# Reading a Nanobody Interface on a Streptomyces RidA Family Protein

The target is a RidA family protein from Streptomyces.

Target sequence: MTDSVRRLASENPWEESFGYSRAVELPTGLVLVSGCTSTVGGQISAGGPYEQAVTAFGVAIDALKELGLGREHVVRTRMYLTHARDVEDVGRAHKELFGEVRPAASMLIVSGFVDPSLVVEVEVEAYRGGAG

Starting binder, a nanobody, with both chains numbered sequentially from the first residue shown: QVQLVESGGGLVQVGGSLRLSCVVSGSIDLILDLGWYRQAPGKRREMVADIDDDGRTFYAGSVKGRFTISRDNAKKTSYLQMNNVKPEDTGVYYCRLDGGKFYWGQGTQVTVSS

Computed backbone of the complex, before any changes:
Amino acid sequence: MTDSVRRLASENPWEESFGYSRAVELPTGLVLVSGCTSTVGGQISAGGPYEQAVTAFGVAIDALKELGLGREHVVRTRMYLTHARDVEDVGRAHKELFGEVRPAASMLIVSGFVDPSLVVEVEVEAYRGGAG
Amino acid sequence: QVQLVESGGGLVQVGGSLRLSCVVSGSIDLILDLGWYRQAPGKRREMVADIDDDGRTFYAGSVKGRFTISRDNAKKTSYLQMNNVKPEDTGVYYCRLDGGKFYWGQGTQVTVSS
């Protein structure tokens, strides 16, 4: 079963500690990318909700590139925000990155993240056959 | 208006080298990523290499260590240096520009022969 699932690791040490992957690709060609934030190399990138969203999506897209895919293969995005006032900034980031791709998308308000300085986290799903 | 023109394709012996070039011309405000993709007969087009505007590179596992992508932003050109080529590298190689929209070149044939 798991022999046909491809798993991508990153340099994030929490993957070993908590037993998860940066991304997994199913035999069907569906790719699930773990939640991404603006935390890169153990450091949270400076910036508000727009900058955090761009960075977080960048991490997810980089993971897809390691699997030979790109943002054109994204079919689903989820954006988790701590403040409703940030919807416009995060939506702008999403439009700039995915305006031509037009994935299915959700934007949700959550009570918080593991690190309280984060205001956005994103999840991305991609499909190897779905460039378009 | 925007055009991508590949060059450098052709016939190459197994174990040999080939350098592909892609020149971006026309009016374009933004160049984010420049990439190379390939398509063998009966297969889907796959990413070979990609280089972003910060210079970070990404490679398909099958070419890592053998191919090198680079870019010259002043010339709006990307390069794919193909070393130690194998028969499975045969295919049509396409340049791609991500400038917010996706732009593709016409493709250049690479054929690896023994």

Every structure and verdict below is a prediction model's view of the interface, not a laboratory measurement.

## 1. Arg96→Tyr/Gly100→Leu/Lys101→Asn/Phe102→Asp

Once the Arg96→Tyr/Gly100→Leu/Lys101→Asn/Phe102→Asp variant is adopted, the binder is predicted to bind the target more loosely. The starting design remains the current lead.

All four positions sit in CDR3, the third binding loop. The model cannot settle on a placement for either version, so there are no dependable contacts to compare. The chemistry does change sharply: two positive charges disappear, and an aromatic ring gives way to a negative charge. On a target surface with several acidic residues, that shift may be unhelpful, but the four mutations cannot be separated.

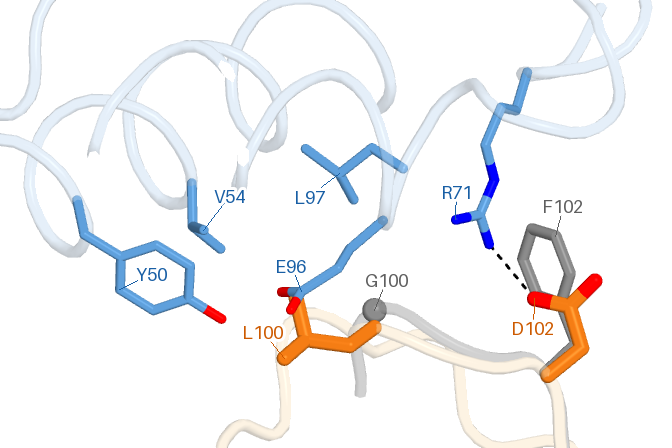
Close-up of Phe102→Asp and Gly100→Leu, with the old binder laid onto the new pose, near target residues Tyr50, Val54, Arg71, Glu96 and Leu97; the old side chains are gray, the new ones orange and the target's residues blue. In every panel, a dashed line is a polar contact in that particular model; only those that persist from model to model count as bonds in the text.

## 2. Phe58→Leu

Phe58→Leu yields a binder that, compared to the current lead, is predicted to grip the target less firmly. The lead is unchanged.

Position 58 belongs to CDR2, the second binding loop. Leucine is still hydrophobic, but it lacks phenylalanine's flat aromatic ring. Because this is a single mutation, the predicted loss belongs to it alone, and the ring may be what is missed. Neither version has a reliable modelled pose, so the contacts cannot confirm this.

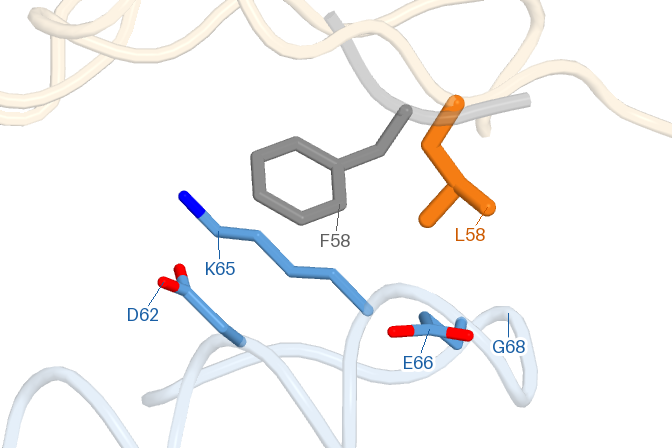
Close-up of Phe58→Leu near target residues Asp62, Lys65, Glu66 and Gly68.

## 3. Asp50→Gln/Arg56→Lys/Phe58→Asp/Phe102→Trp

Carrying Asp50→Gln/Arg56→Lys/Phe58→Asp/Phe102→Trp, the complex with the target is predicted to be less stable than the current lead, which stays in place.

Three of these mutations are in CDR2 and the fourth is in CDR3. Arg56→Lys keeps a positive charge and Phe102→Trp keeps an aromatic side chain, so both are mild swaps. Asp50→Gln removes a charge, while Phe58→Asp replaces a greasy ring with a charged group. That last change is the most drastic and may contribute to the loss. Again, no trustworthy contacts exist before or after, and the combination hides each mutation's share.

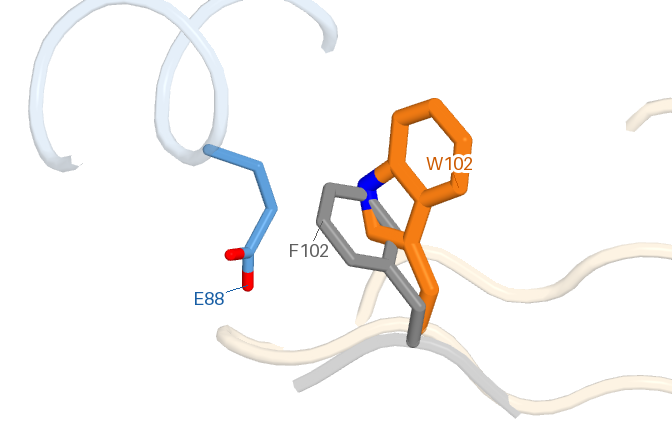
Close-up of Phe102→Trp, with the old binder laid onto the new pose, near target residue Glu88.

## 4. Asp33→Ser/Phe58→His/Arg96→Met/Gly100→Ser

When Asp33→Ser/Phe58→His/Arg96→Met/Gly100→Ser is introduced into the current lead, binding to the target is predicted to be weakened. The starting design is still the one to build on.

This candidate touches all three loops, with Asp33 in CDR1, the first. Two charged side chains become neutral, and Phe58 becomes histidine, which is aromatic but more polar. The loss of charge could matter, yet the model offers no settled pose for either version, so the contacts leave the result unexplained.

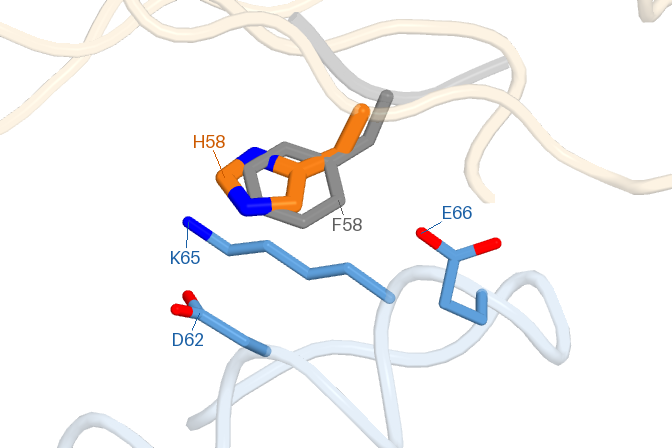
Close-up of Phe58→His near target residues Asp62, Lys65 and Glu66.

## 5. Arg56→Lys

Per the model, Arg56→Lys probably boosts affinity for the target. This candidate becomes the current lead.

In CDR2, the binder's Lys56 now forms a modelled salt bridge with the target's Asp62, where Arg56 had no dependable contact. Opposite charges attract, so the pairing makes sense. Arginine is also positive, however, so charge alone does not explain why lysine is preferred. The same mutation was present in candidate 3, which suggests that Lys56 cannot rescue every set of neighbors.

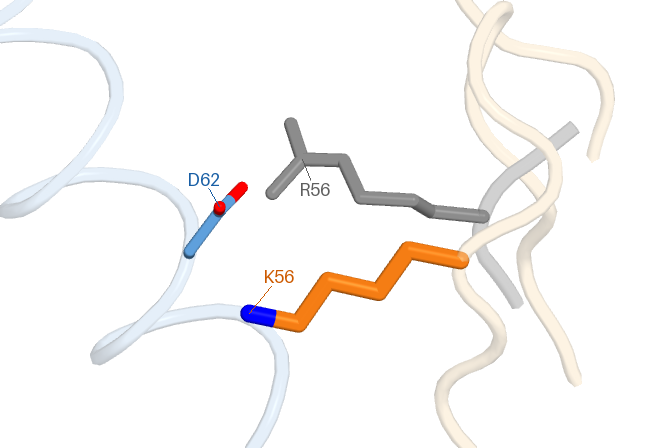
Close-up of Arg56→Lys near target residue Asp62.

## 6. Phe102→Ser

Once the Phe102→Ser variant is adopted, the binder is predicted to bind the target far more loosely. The Lys56 design remains the current lead.

In that lead, the CDR3 residue Phe102 lies against the target's Arg71 and Glu72. With serine there, the model loses its settled placement altogether. Serine is small and polar, so it probably cannot replace the broad contact surface of the aromatic ring. As the only mutation, it carries the whole predicted loss.

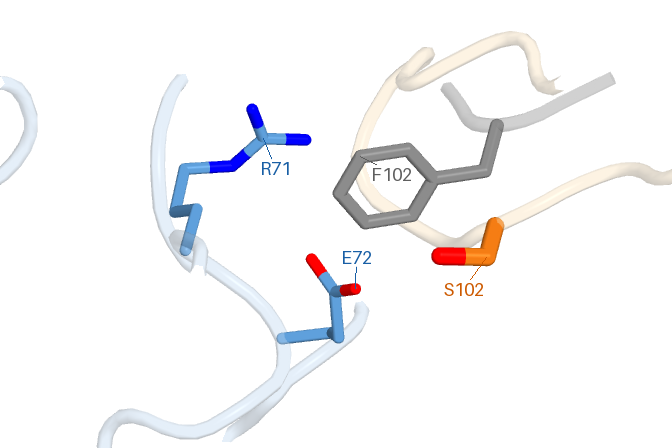
Close-up of Phe102→Ser near target residues Arg71 and Glu72.

## 7. Asp52→Asn

Asp52→Asn yields a binder that, compared to the current lead, is predicted to grip the target more firmly. It takes over as the lead.

In CDR2, the binder's Asp52 sits close to the target's Asp62, and two negative charges repel. Asn52 is similar in size but neutral, and it is modelled hydrogen-bonding to both Asp62 and Lys65. Relief of that repulsion is a likely reason for the gain.

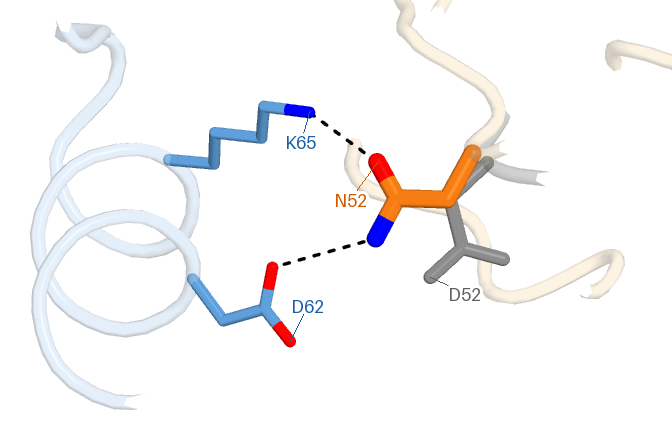
Close-up of Asp52→Asn near target residues Asp62 and Lys65.

## 8. Asp29→Pro/Asp53→Asn/Asp54→Asn/Gly100→Thr

Carrying Asp29→Pro/Asp53→Asn/Asp54→Asn/Gly100→Thr, the complex with the target is predicted to be less stable than the current lead, which is kept.

Positions 29, 53 and 54 have no steady target contact before or after. In CDR3, Gly100 loses its backbone hydrogen bond to the target's Arg71, and Thr100 only grazes Arg71 and Glu96. Gly99 picks up a backbone bond to Arg71 instead. Elsewhere, Lys56 trades its salt bridge with Asp62 for one with Glu66, Phe102 gains contact with Val101, and Asn52 loses Lys65. With gains and losses mixed, the contacts do not identify a cause.

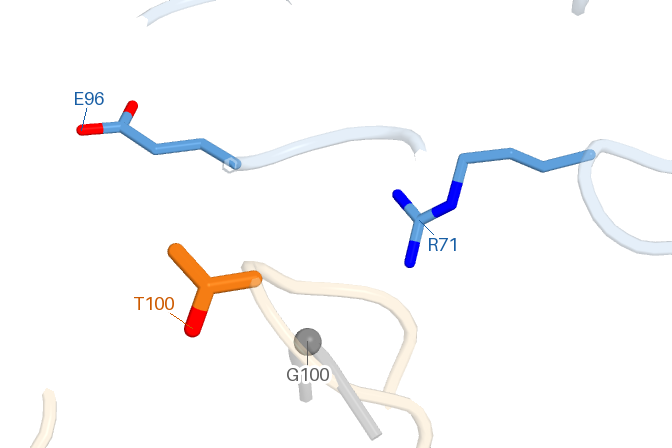
Close-up of Gly100→Thr near target residues Arg71 and Glu96.

## 9. Asp98→Arg

When Asp98→Arg is introduced into the current lead, binding to the target is predicted to be greatly weakened. The lead does not change.

The binder's Asp98, in CDR3, forms a salt bridge with the target's Arg71. Arg98 reverses that charge, setting positive against positive, and the model no longer finds a consistent pose. Repulsion in place of attraction is the probable reason.

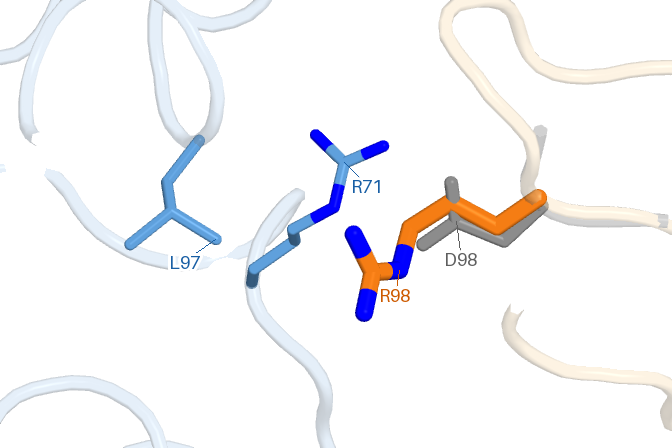
Close-up of Asp98→Arg, with the variant laid onto the earlier design's pose, near target residues Arg71 and Leu97.

## 10. Phe58→Tyr/Arg96→Gln/Asp98→Asn/Phe102→Ala

Per the model, Phe58→Tyr/Arg96→Gln/Asp98→Asn/Phe102→Ala probably lowers affinity for the target by a large margin. The Lys56, Asn52 design continues as the lead.

Before the change, Phe58 lies against the target's Asp62, Lys65 and Glu66, while Phe102 covers Arg71 and Glu72. Arg96 forms a salt bridge with Glu72, and Asp98 forms one with Arg71. Afterwards, none of these contacts can be placed reliably. Gln96 and Asn98 are neutral and cannot form salt bridges, which may explain part of the collapse. The individual contributions, including that of the milder Phe58→Tyr, remain unknown.

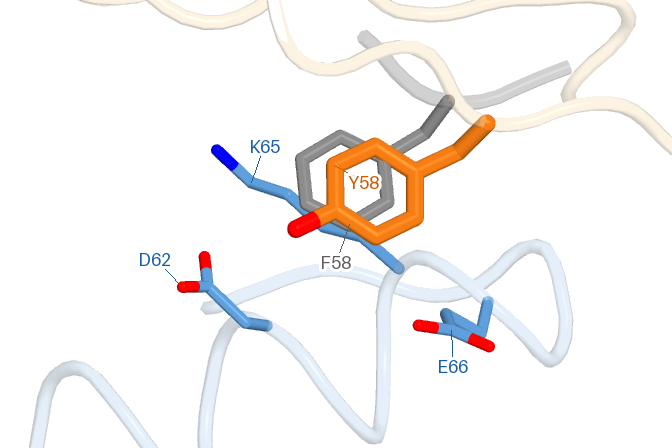
Close-up of Phe58→Tyr near target residues Asp62, Lys65 and Glu66.

## 11. Leu34→Ile

Once the Leu34→Ile variant is adopted, the binder is predicted to bind the target about as before. With no clear gain, the current lead is retained.

Position 34, in CDR1, has no steady target contact with either residue. Leucine and isoleucine are also alike in size and greasiness, so a small effect is unsurprising. The one modelled difference is elsewhere: Asn52 loses its hydrogen bond to the target's Lys65, apparently at little cost.

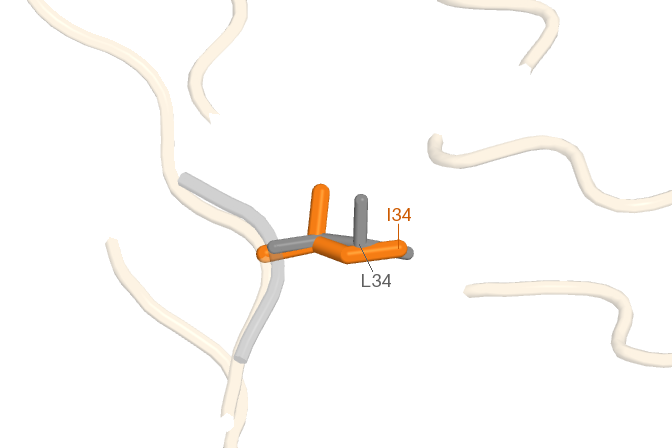
Close-up of Leu34→Ile, with no target residue close enough to be drawn.

## 12. Asp33→Gly/Asp54→Lys/Gly100→Asp

Asp33→Gly/Asp54→Lys/Gly100→Asp yields a binder that, compared to the current lead, is predicted to grip the target more firmly. It becomes the new lead.

The contacts alone would not suggest this. In CDR1, Asp33 gives up a salt bridge with the target's Lys65, and Gly33 merely brushes that residue. Lys54, in CDR2, makes no steady contact. In CDR3, Gly100 loses its backbone hydrogen bond to Arg71, while Asp100 lightly touches Arg71 and Glu100. Gly99 gains a backbone bond to Arg71, Lys56 moves from Asp62 to Glu66, and Asn52 loses Lys65. Candidate 8 shows much the same rearrangement with the opposite outcome, so the source of the gain stays open.

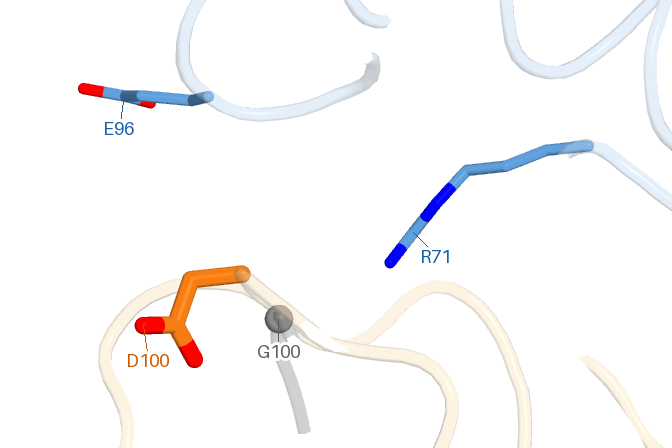
Close-up of Gly100→Asp near target residues Arg71 and Glu96.

## 13. Leu32→Val/Asp50→Arg/Asp100→Arg/Lys101→Arg

Carrying Leu32→Val/Asp50→Arg/Asp100→Arg/Lys101→Arg, the complex with the target is predicted to be far less stable than the current lead, which holds its place.

In the lead, Leu32 of CDR1 rests against the target's Arg71 and Leu97. Asp50 of CDR2 both touches Lys65 and forms a salt bridge with it, and Lys101 of CDR3 lies along Glu100. None of this survives in a dependable pose. Arg50 would bring a positive charge toward Lys65, a plausible contributor, but the four mutations were not tested separately here.

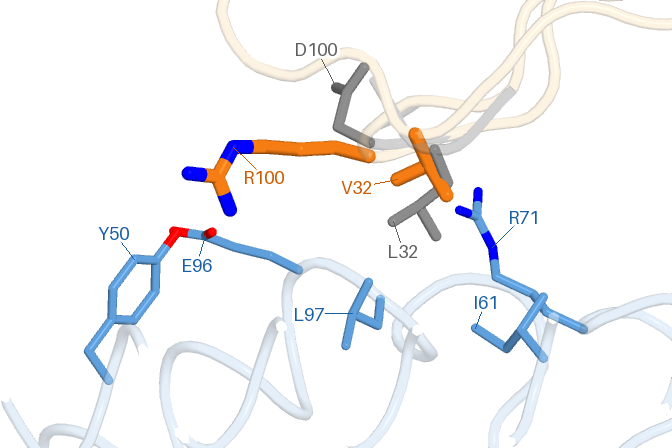
Close-up of Leu32→Val and Asp100→Arg, with the variant laid onto the earlier design's pose, near target residues Tyr50, Ile61, Arg71, Glu96 and Leu97.

## 14. Gly99→Tyr

When Gly99→Tyr is introduced into the current lead, binding to the target is predicted to be greatly weakened. The lead carries on unchanged.

Gly99, in CDR3, makes a backbone hydrogen bond to the target's Arg71. Tyr99 loses it and keeps only a faint touch. Leu32 gains a backbone bond to Lys65, and Asp98 gains packing against Arg71, but these do not offset the predicted loss. Glycine has no bulky side chain, so tyrosine's size probably disturbs a close approach.

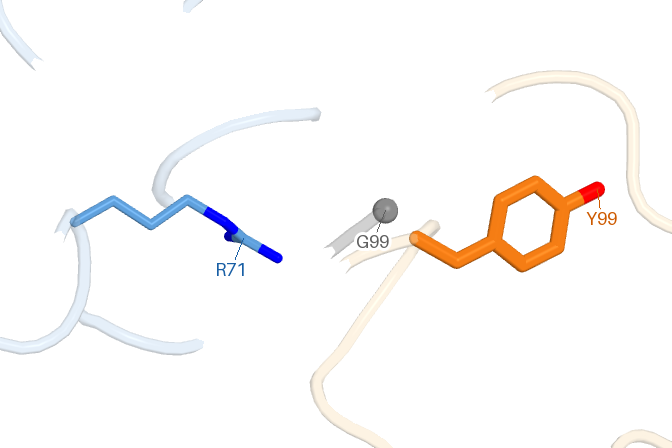
Close-up of Gly99→Tyr near target residue Arg71.

## 15. Ile28→Val/Asp29→His/Leu32→Val/Asp100→Thr

Per the model, Ile28→Val/Asp29→His/Leu32→Val/Asp100→Thr probably boosts affinity for the target. This candidate is the new current lead.

In CDR1, Asp29 had no steady contact, whereas His29 is modelled hydrogen-bonding to the target's Tyr50 and Glu96. Val32 shifts its hydrophobic contact from Arg71 and Leu97 to Ile61. In CDR3, Asp100 only skimmed Arg71 and Glu100, while Thr100 settles against Glu96. Val28 still touches nothing steadily. Removing negative charge near an acidic part of the target may help, though the gain cannot be assigned to one mutation.

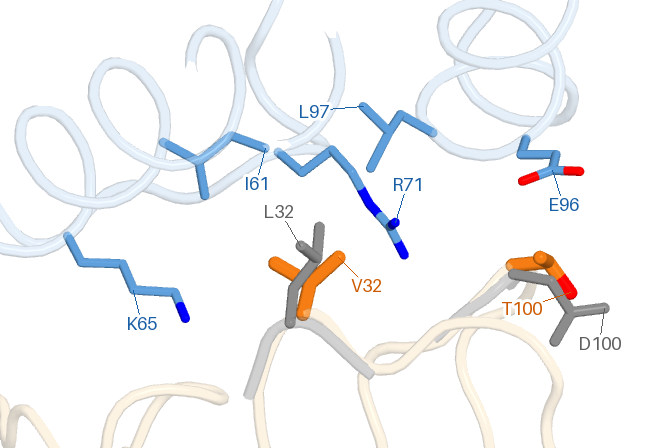
Close-up of Leu32→Val and Asp100→Thr near target residues Ile61, Lys65, Arg71, Glu96 and Leu97.

## 16. Gly33→Ala

Once the Gly33→Ala variant is adopted, the binder is predicted to bind the target more loosely. Gly33 is therefore kept.

Both residues only lightly meet the target's Lys65, so the direct contact hardly changes. Next door in CDR1, however, Val32 loses its contact with Ile61. Alanine's extra bulk, though small, may be enough to disturb this neighbor.

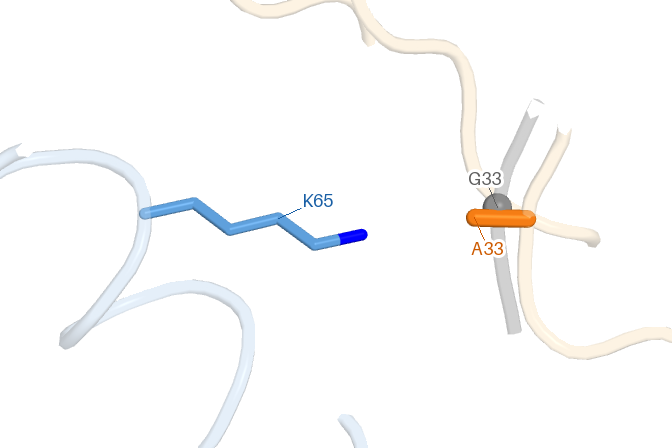
Close-up of Gly33→Ala near target residue Lys65.

## The final design

The best design is candidate 15. Relative to the start it carries Ile28→Val/Asp29→His/Leu32→Val/Asp33→Gly/Asp52→Asn/Asp54→Lys/Arg56→Lys/Gly100→Thr. It is predicted to bind far better than the starting binder, with a confidently modelled interface.

Final binder sequence: QVQLVESGGGLVQVGGSLRLSCVVSGSVHLIVGLGWYRQAPGKRREMVADINDKGKTFYAGSVKGRFTISRDNAKKTSYLQMNNVKPEDTGVYYCRLDGTKFYWGQGTQVTVSS

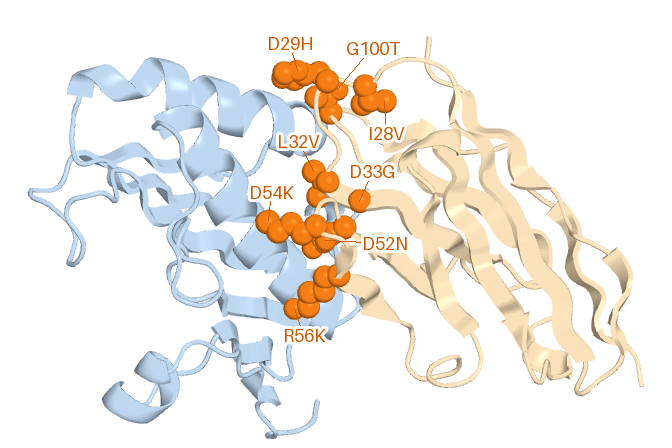
The whole final complex, with the target in pale blue, the binder in pale orange and the side chains that differ from the start as orange spheres.

## What this target wants from a binder

The predictions favor a binder that matches the target's alternating charges and adds aromatic contact. In CDR3, position 98 needs a negative charge for the target's Arg71; reversing it alone is predicted to be very costly. Arg96 pairs with Glu72, and Lys101 lies along Glu100. Their replacements appeared only in losing combinations, so their separate worth is less certain.

Phenylalanine is the favored choice at 58 and 102. Leucine at 58 and serine at 102 each lose as single mutations, and the other replacements lose in company. Position 99 favors glycine, whose backbone meets Arg71, over bulky tyrosine.

In CDR2, Asp50 suits Lys65, neutral Asn52 avoids repulsion from Asp62, and Lys56 can reach Asp62 or Glu66. In CDR1, His29 and a small hydrophobic residue at 32 look useful, but valine at 32 appears in both a losing and a winning combination. Gly33 is favored over alanine. Position 100 depends on context: threonine sits in one losing set and one winning set.

Above all, the predictions advise against placing like charges face to face, removing the aromatic rings, or adding bulk where glycine lets the loop come close.